# Tuning a minibinder against an Acinetobacter SUKH-3 protein

The target was a SUKH-3 domain-containing protein from Acinetobacter.

Target sequence: MQESNFDLNANIGEYLINCGWYTGRKIDSEHIIEAWKADKYKIFNSAIVFVQSFNGLNIAHEAYRGKEKDFSYFNCIKATEGIDPAWIFEEYSLKAGSDLLPIGLGYSEHLTYFIDLSFKFYGGYDDYFCKIGDSVNSFFNNIFYEKNFIKL

Starting minibinder: MSEEEKKLEETKKIAREMAHDLFRAKQVFNKQMRKYGDKAKEIGALSDEEVNKIVNMALEGMKEFTDKVKAPLLAILAL

This is the structural model for those sequences.
């Protein structure tokens, strides 16, 4: 597995760099792993790799509709604190067909972002659950540009 | 935008914030009740079934409460 290369398109990589990301970014994830364990999540490598690279970033982008600014906060601790693991195990994971881990918040913190074992990305809010991307690149492309969220 | 339309949009914004806060409150409450249940099972003064009954009553009560408040919020958002 490539430590710092997620097969990002040049425009996506440049966008992330302008938001404080850099190739090879790897932050300590021990406290995140501990929070996930405390909530009894099954922990998997794609989530660890993702949060090591992106946790702590506050990424500005256009709102889902219109040209207003919004933010995606890759604050895994805050995302984990704001959701009941049982809601994920009993509702969202069934819709995704995979175990999930919370990795951030977006759209005024209404949407919780999730990653699965295979670097697929989802968003959830109450009854709403969607696929956002099938890779790190497509996840950010949909947040920044295409906004092709597929309700599940 | 007319003054009435501005008031309605401001009211819808508040309704969305309330619905969001209700959802998060439910999530945090349910998580904490499960944690207390786990601790009680570790102590072992009550059976797992007795503990689960108490925890499930709390979860059902929270669901009932939040569902009741959510309905009128959704009605406001549909105006």

All structures and binding effects described here were predicted by computation, and none was tested in an experiment.

## 1. N30G/R34K

The first variant changed two residues in the binder's first helix. N30 only grazed the target's D84, while R34 formed a salt bridge with that aspartate and rested against the target's A86.

The pair was predicted to weaken binding, so the starting design remained the template, the best design so far and the basis for the next variant. K34 kept the salt bridge but lost A86, and G30 had little contact with D84. The lost packing or glycine's tendency to destabilize helices could have been responsible.

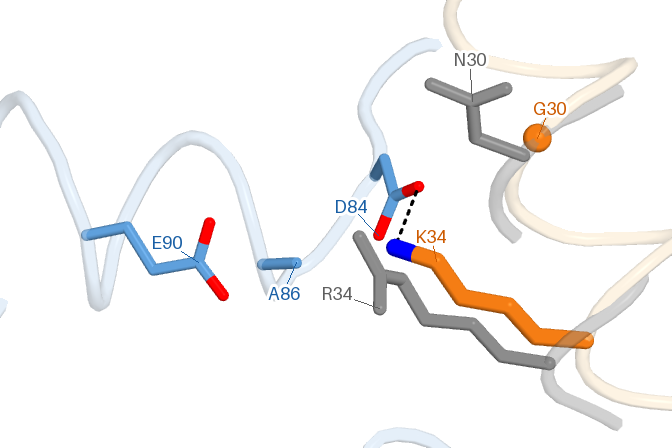
N30G/R34K near target residues D84, A86 and E90, with old side chains in gray, new ones in orange and the target's residues in blue. These views use one predicted model apiece and draw its polar contacts as dashes; a bond that most other predictions lack is treated as absent in the text.

## 2. F23L

Leucine replaced the binder's F23, a first-helix residue whose ring lay against the target's W87, Y125 and D126.

This was predicted to weaken binding sharply, and the template kept F23. The variant could not be placed reliably on the target, leaving its contacts unknown. Leucine is hydrophobic but smaller and not flat, which suggested that this aromatic patch needed more than a greasy side chain.

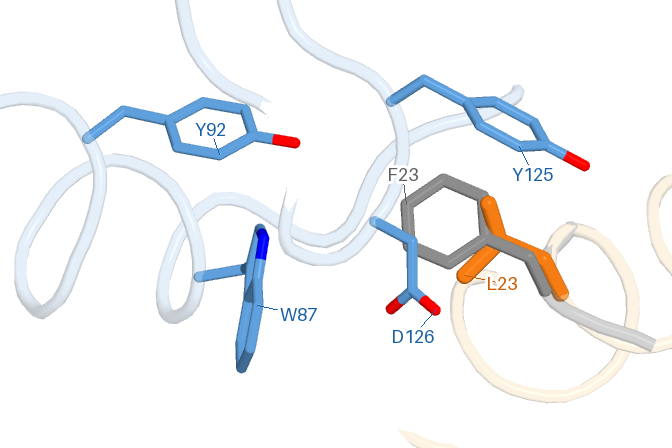
F23L with the target's W87, Y92, Y125 and D126.

## 3. F23R/Q27I

Here F23 became arginine, and Q27, one helical turn along the binder, became isoleucine. The glutamine had touched the target's I83, D84 and W87 and hydrogen bonded to the D84 backbone.

Together the substitutions were predicted to weaken binding, and neither was kept. R23 touched the target's Y125 and formed a salt bridge with D126 but lost W87. I27 lay against the target's G82, I83 and D84 without the hydrogen bond. The binder also shifted, and its R24 traded hydrogen bonds to the target backbone at G82, E109 and H110 for one at K78. The new salt bridge apparently could not offset these losses, though neither substitution could be blamed alone.

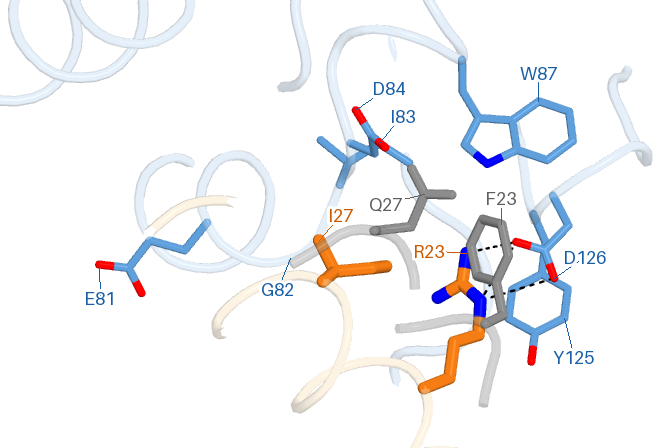
F23R/Q27I with target residues E81 to D84, W87, Y125 and D126.

## 4. K31Y

Farther along the first helix, the binder's K31 became tyrosine. The lysine had formed a salt bridge with the target's D39, hydrogen bonded to the T80 backbone and touched D84 and P85.

Tyrosine was predicted to strengthen binding, and this variant became the template. Y31 hydrogen bonded to the target's D39 and settled against D39, T80 and E81. The binder's N30 also gained packing and a hydrogen bond with the target's D84, although R34 lost the target's A86 and K70 its salt bridge to the target's D127. The ring probably helped by offering a broad, rigid surface while its hydroxyl preserved a polar link to D39.

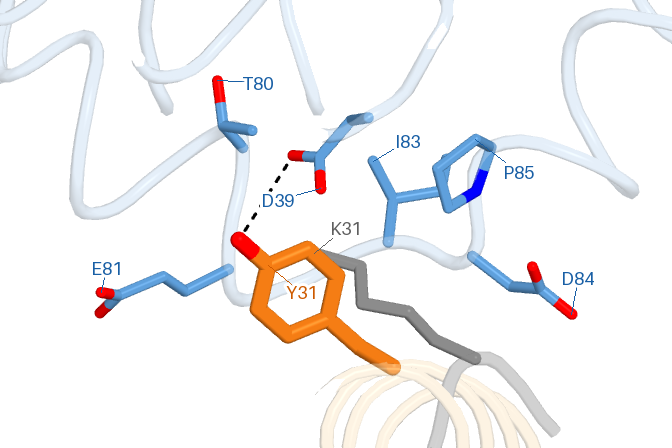
K31Y among the target's D39, T80, E81, I83, D84 and P85.

## 5. Q27I

Q27I returned, this time alone. In the new template, the binder's Q27 touched the target's I83 and W87 and hydrogen bonded to the backbone of D84.

The substitution was predicted to weaken binding greatly, so Q27 stayed. No dependable bound arrangement emerged. A plausible explanation was that isoleucine, branched close to the backbone and entirely nonpolar, could supply neither glutamine's reach nor its hydrogen bond.

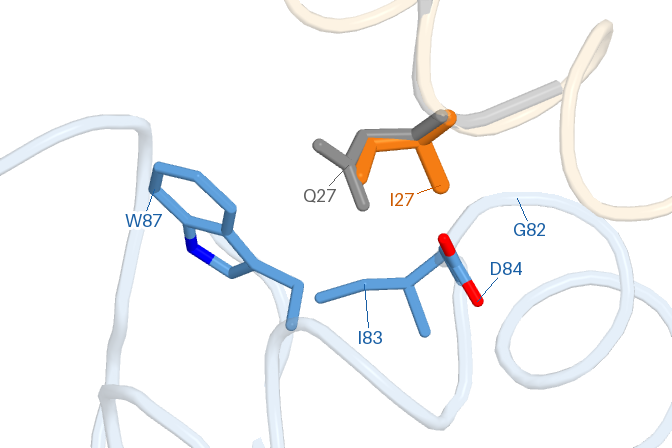
Q27I laid onto the earlier design's pose, with the target's G82, I83, D84 and W87.

## 6. H20F/K26R

This variant altered two more first-helix residues. The binder's H20 sat against the target's H110 and Y125, while K26 only brushed the target's W87.

The combination was predicted to strengthen binding, and both substitutions entered the template. F20 touched H110, R26 stayed at the fringe of W87, and the binder's R24 lost a hydrogen bond to the target's T112. These contacts did not explain the gain. A more hydrophobic ring at position 20 may have helped, but its effect was not isolated.

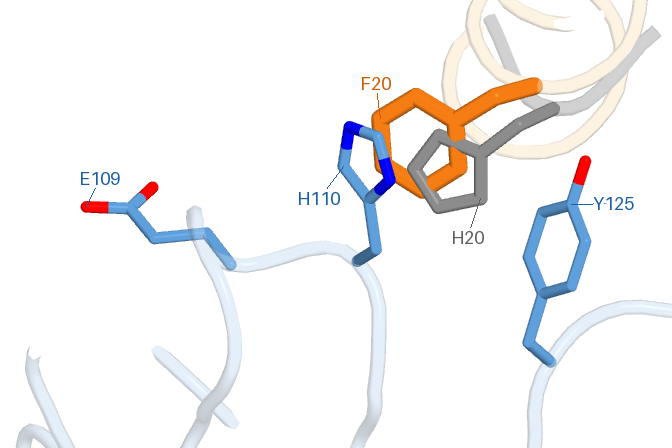
H20F beside the target's E109, H110 and Y125.

## 7. F23W

The binder's F23, still lying against the target's W87, Y125 and D126, was exchanged for tryptophan.

The larger ring was predicted to strengthen binding and was carried forward. W23 retained all of phenylalanine's partners and also reached the target's I83. Its indole probably filled this largely hydrophobic site more completely, consistent with the poor showing of the smaller leucine.

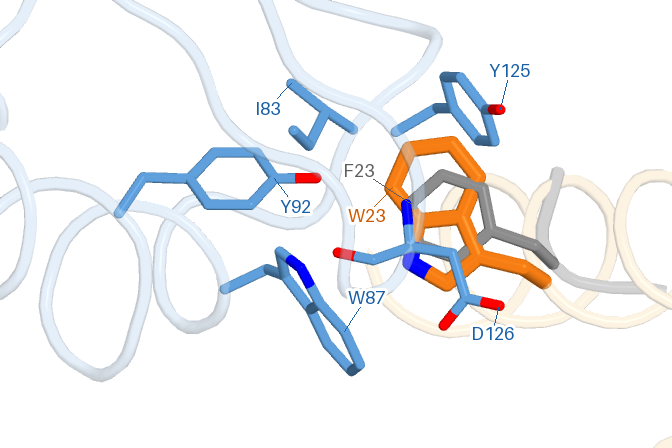
F23W with target residues I83, W87, Y92, Y125 and D126.

## 8. K35Q/K70R

Two binder lysines changed together. K35 in the first helix had formed a salt bridge with the target's D39, and K70 in the second helix had formed one with the target's D126.

Predicted binding was essentially unchanged, and the template kept both lysines. Q35 hydrogen bonded to D39, while R70 maintained the bridge to D126. Each aspartate still had a polar partner, which may explain why the pair was tolerated.

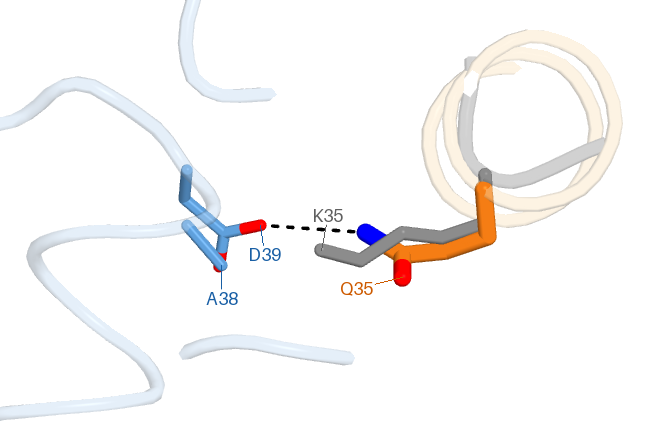
K35Q next to the target's A38 and D39.

## 9. R26L

Leucine took the place of the binder's R26, which made only glancing contact with the target's W87.

The swap was predicted to leave binding about the same, so R26 remained. L26 was just as marginal a neighbor of W87. With so little contact, it seemed to matter little whether this side chain was charged or hydrophobic.

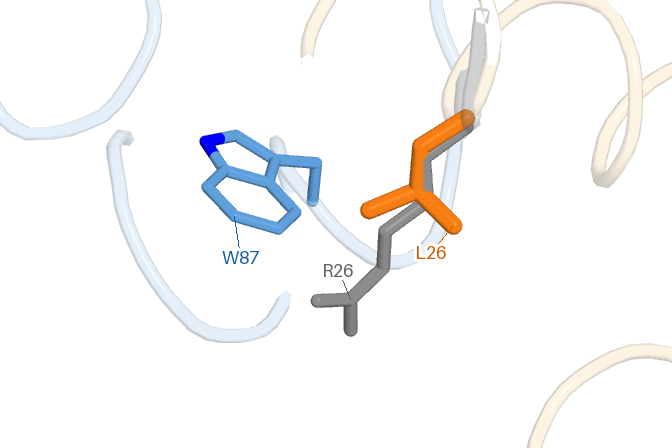
R26L near the target's W87.

## 10. G37A

The binder's G37, a first-helix residue without any consistent target contact, became alanine.

Modeled binding hardly moved, and the template stayed as it was. A37 did not engage the target either. Alanine generally suits helices better than glycine, but any stabilization here brought no evident benefit at the interface.

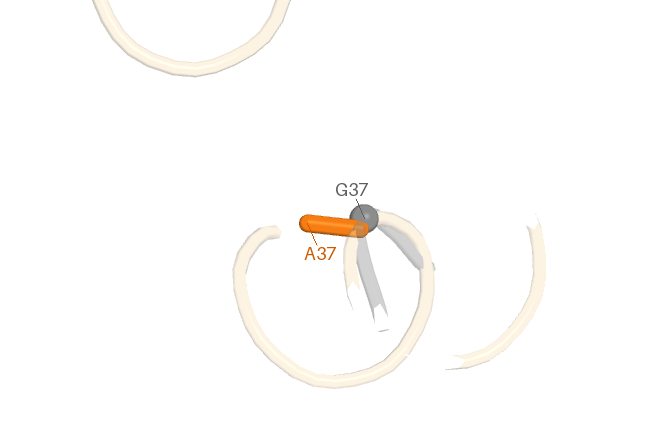
G37A, with no target residue close enough to be drawn.

## 11. R34K

R34K was now tried without N30G. In the current template, the binder's R34 formed a salt bridge with the target's D84.

Lysine was predicted to make little difference to binding and was not adopted. It preserved the bridge, suggesting that either positive side chain would serve. This cast suspicion on N30G in the first variant, though only tentatively, since R34 had also touched the target's A86 in that earlier template.

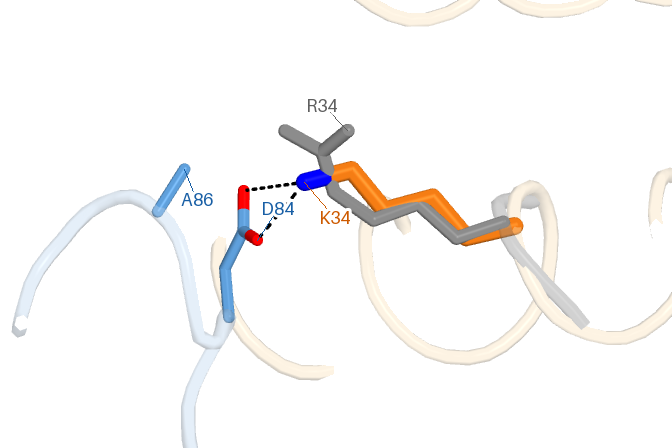
R34K with the target's D84 and A86.

## 12. W23K

Lysine replaced the binder's W23, which spanned the target's I83, W87, Y125 and D126.

A large weakening of binding was predicted, and W23 was retained. The modeling gave no trustworthy placement for this variant. Lysine could in principle pair with D126, but a thin, charged chain was probably a poor substitute for the indole's broad surface.

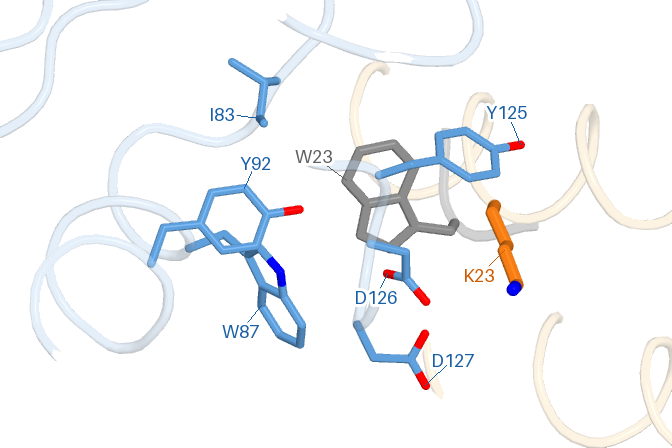
W23K among target residues I83, W87, Y92, Y125, D126 and D127.

## 13. W23L

Next, the same binder tryptophan gave way to leucine, placing a branched hydrophobic group where the indole had met I83, W87, Y125 and D126 of the target.

This too was predicted to weaken binding severely, leaving the template unchanged. L23 held on to Y125 and D126 but lost I83 and W87, and the binder's Y31 lost the target's T80. New contacts, from binder D21 to target H110 and from binder R26 to target W87, did not compensate. Leucine appeared too small to span the site.

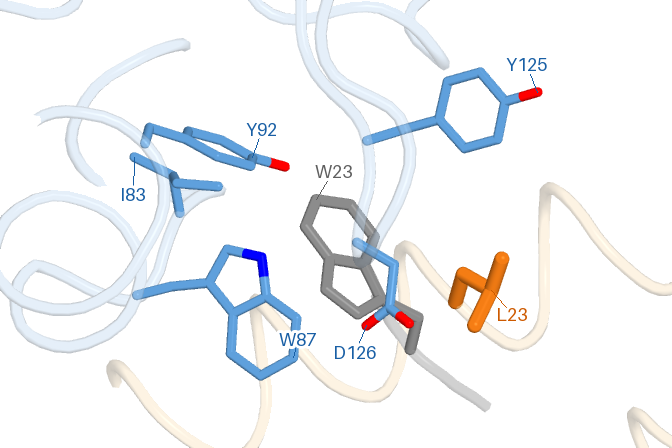
W23L with the target's I83, W87, Y92, Y125 and D126.

## 14. F20H/W23Y

This variant restored histidine at binder position 20 and put tyrosine at 23. In the template, F20 touched the target's H110 and Y125, while W23 stretched from the target's I83 and W87 to Y125 and D126.

The two substitutions were predicted to weaken binding and were dropped. H20 kept the same partners as F20, whereas Y23 kept all but I83. The binder's R26 also gained packing against W87. The penalty was milder than with W23L, which fit a preference for an aromatic ring at 23, but it could not be divided between the two changes.

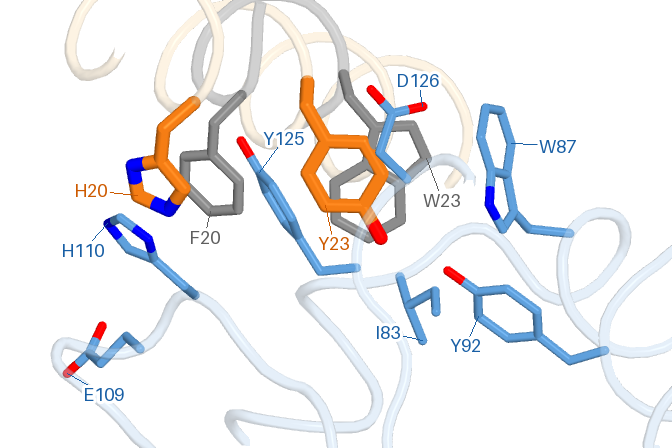
F20H/W23Y with target residues I83, W87, Y92, E109, H110, Y125 and D126.

## 15. Y31K

The binder's Y31 reverted to lysine. The tyrosine had hydrogen bonded to the target's D39 and rested against D39, T80 and E81.

Reversal was predicted to weaken binding, so Y31 stayed. K31 recovered its salt bridge to the target's D39, its hydrogen bond to the T80 backbone and its contact with P85. However, binder residues R24 and N30 lost hydrogen bonds to the target's H110 backbone and D84, respectively, and the binder's K35 lost its bridge to D39. As in variant 4, the N30 hydrogen bond accompanied tyrosine, suggesting that the ring also helped seat the surrounding helix.

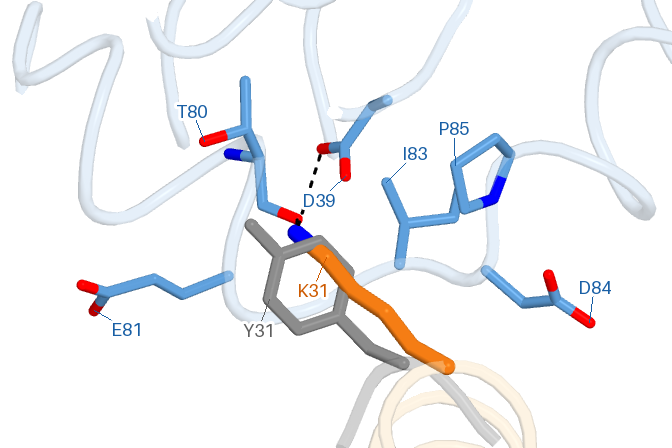
Y31K beside the target's D39, T80, E81, I83, D84 and P85.

## 16. W23S

Serine, small and polar, replaced the binder's W23 at its site against the target's I83, W87, Y125 and D126.

The change was predicted to weaken binding by a wide margin and was discarded. S23 touched and hydrogen bonded to D126 but reached none of the others, while the binder's D21 gained a hydrogen bond to the target's H110. These polar contacts apparently could not replace the lost hydrophobic packing.

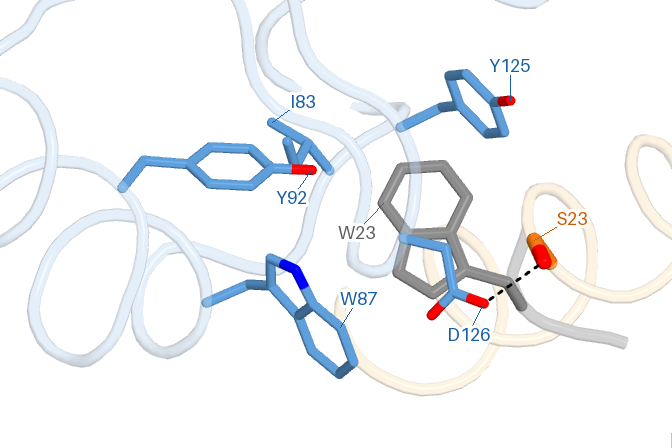
W23S with the target's I83, W87, Y92, Y125 and D126.

## The final design and what the target wants

The best design was variant 7, which carried H20F/F23W/K26R/K31Y relative to the start. Together these substitutions were predicted to strengthen binding greatly, and the interface was modeled with confidence.

Final sequence: MSEEEKKLEETKKIAREMAFDLWRARQVFNYQMRKYGDKAKEIGALSDEEVNKIVNMALEGMKEFTDKVKAPLLAILAL

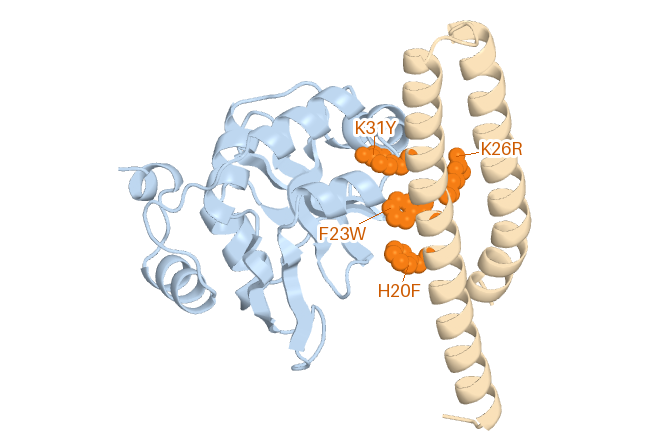
The final complex, with the target in pale blue, the binder in pale orange and side chains that differ from the start as orange spheres.

The predictions favored an interface carried by the binder's first helix, especially positions 23, 27 and 31. Position 23 did best with a large aromatic side chain, tryptophan, reaching across the target's I83, W87, Y125 and D126. Position 27 favored glutamine, which combined packing with a hydrogen bond to the target's D84 backbone. At 31, tyrosine was preferred to lysine against the target's D39, T80 and E81.

Around that core, the binder's F20 covered the target's H110 and Y125, although its predicted benefit was seen only together with K26R. The binder's R24 hydrogen bonded to the target backbone but was never varied. Binder residues N30, R34, K35 and K70 supplied polar or positive partners for the target's D84, D39 and D126, and the last three tolerated substitutions that preserved those pairings. The single changes tried at binder positions 26 and 37 mattered little.

The predictions argued against small, aliphatic or positively charged residues at binder position 23, isoleucine at 27 and, less certainly, glycine at 30. Above all, they favored keeping broad aromatic contact over trading it for a salt bridge or hydrogen bond.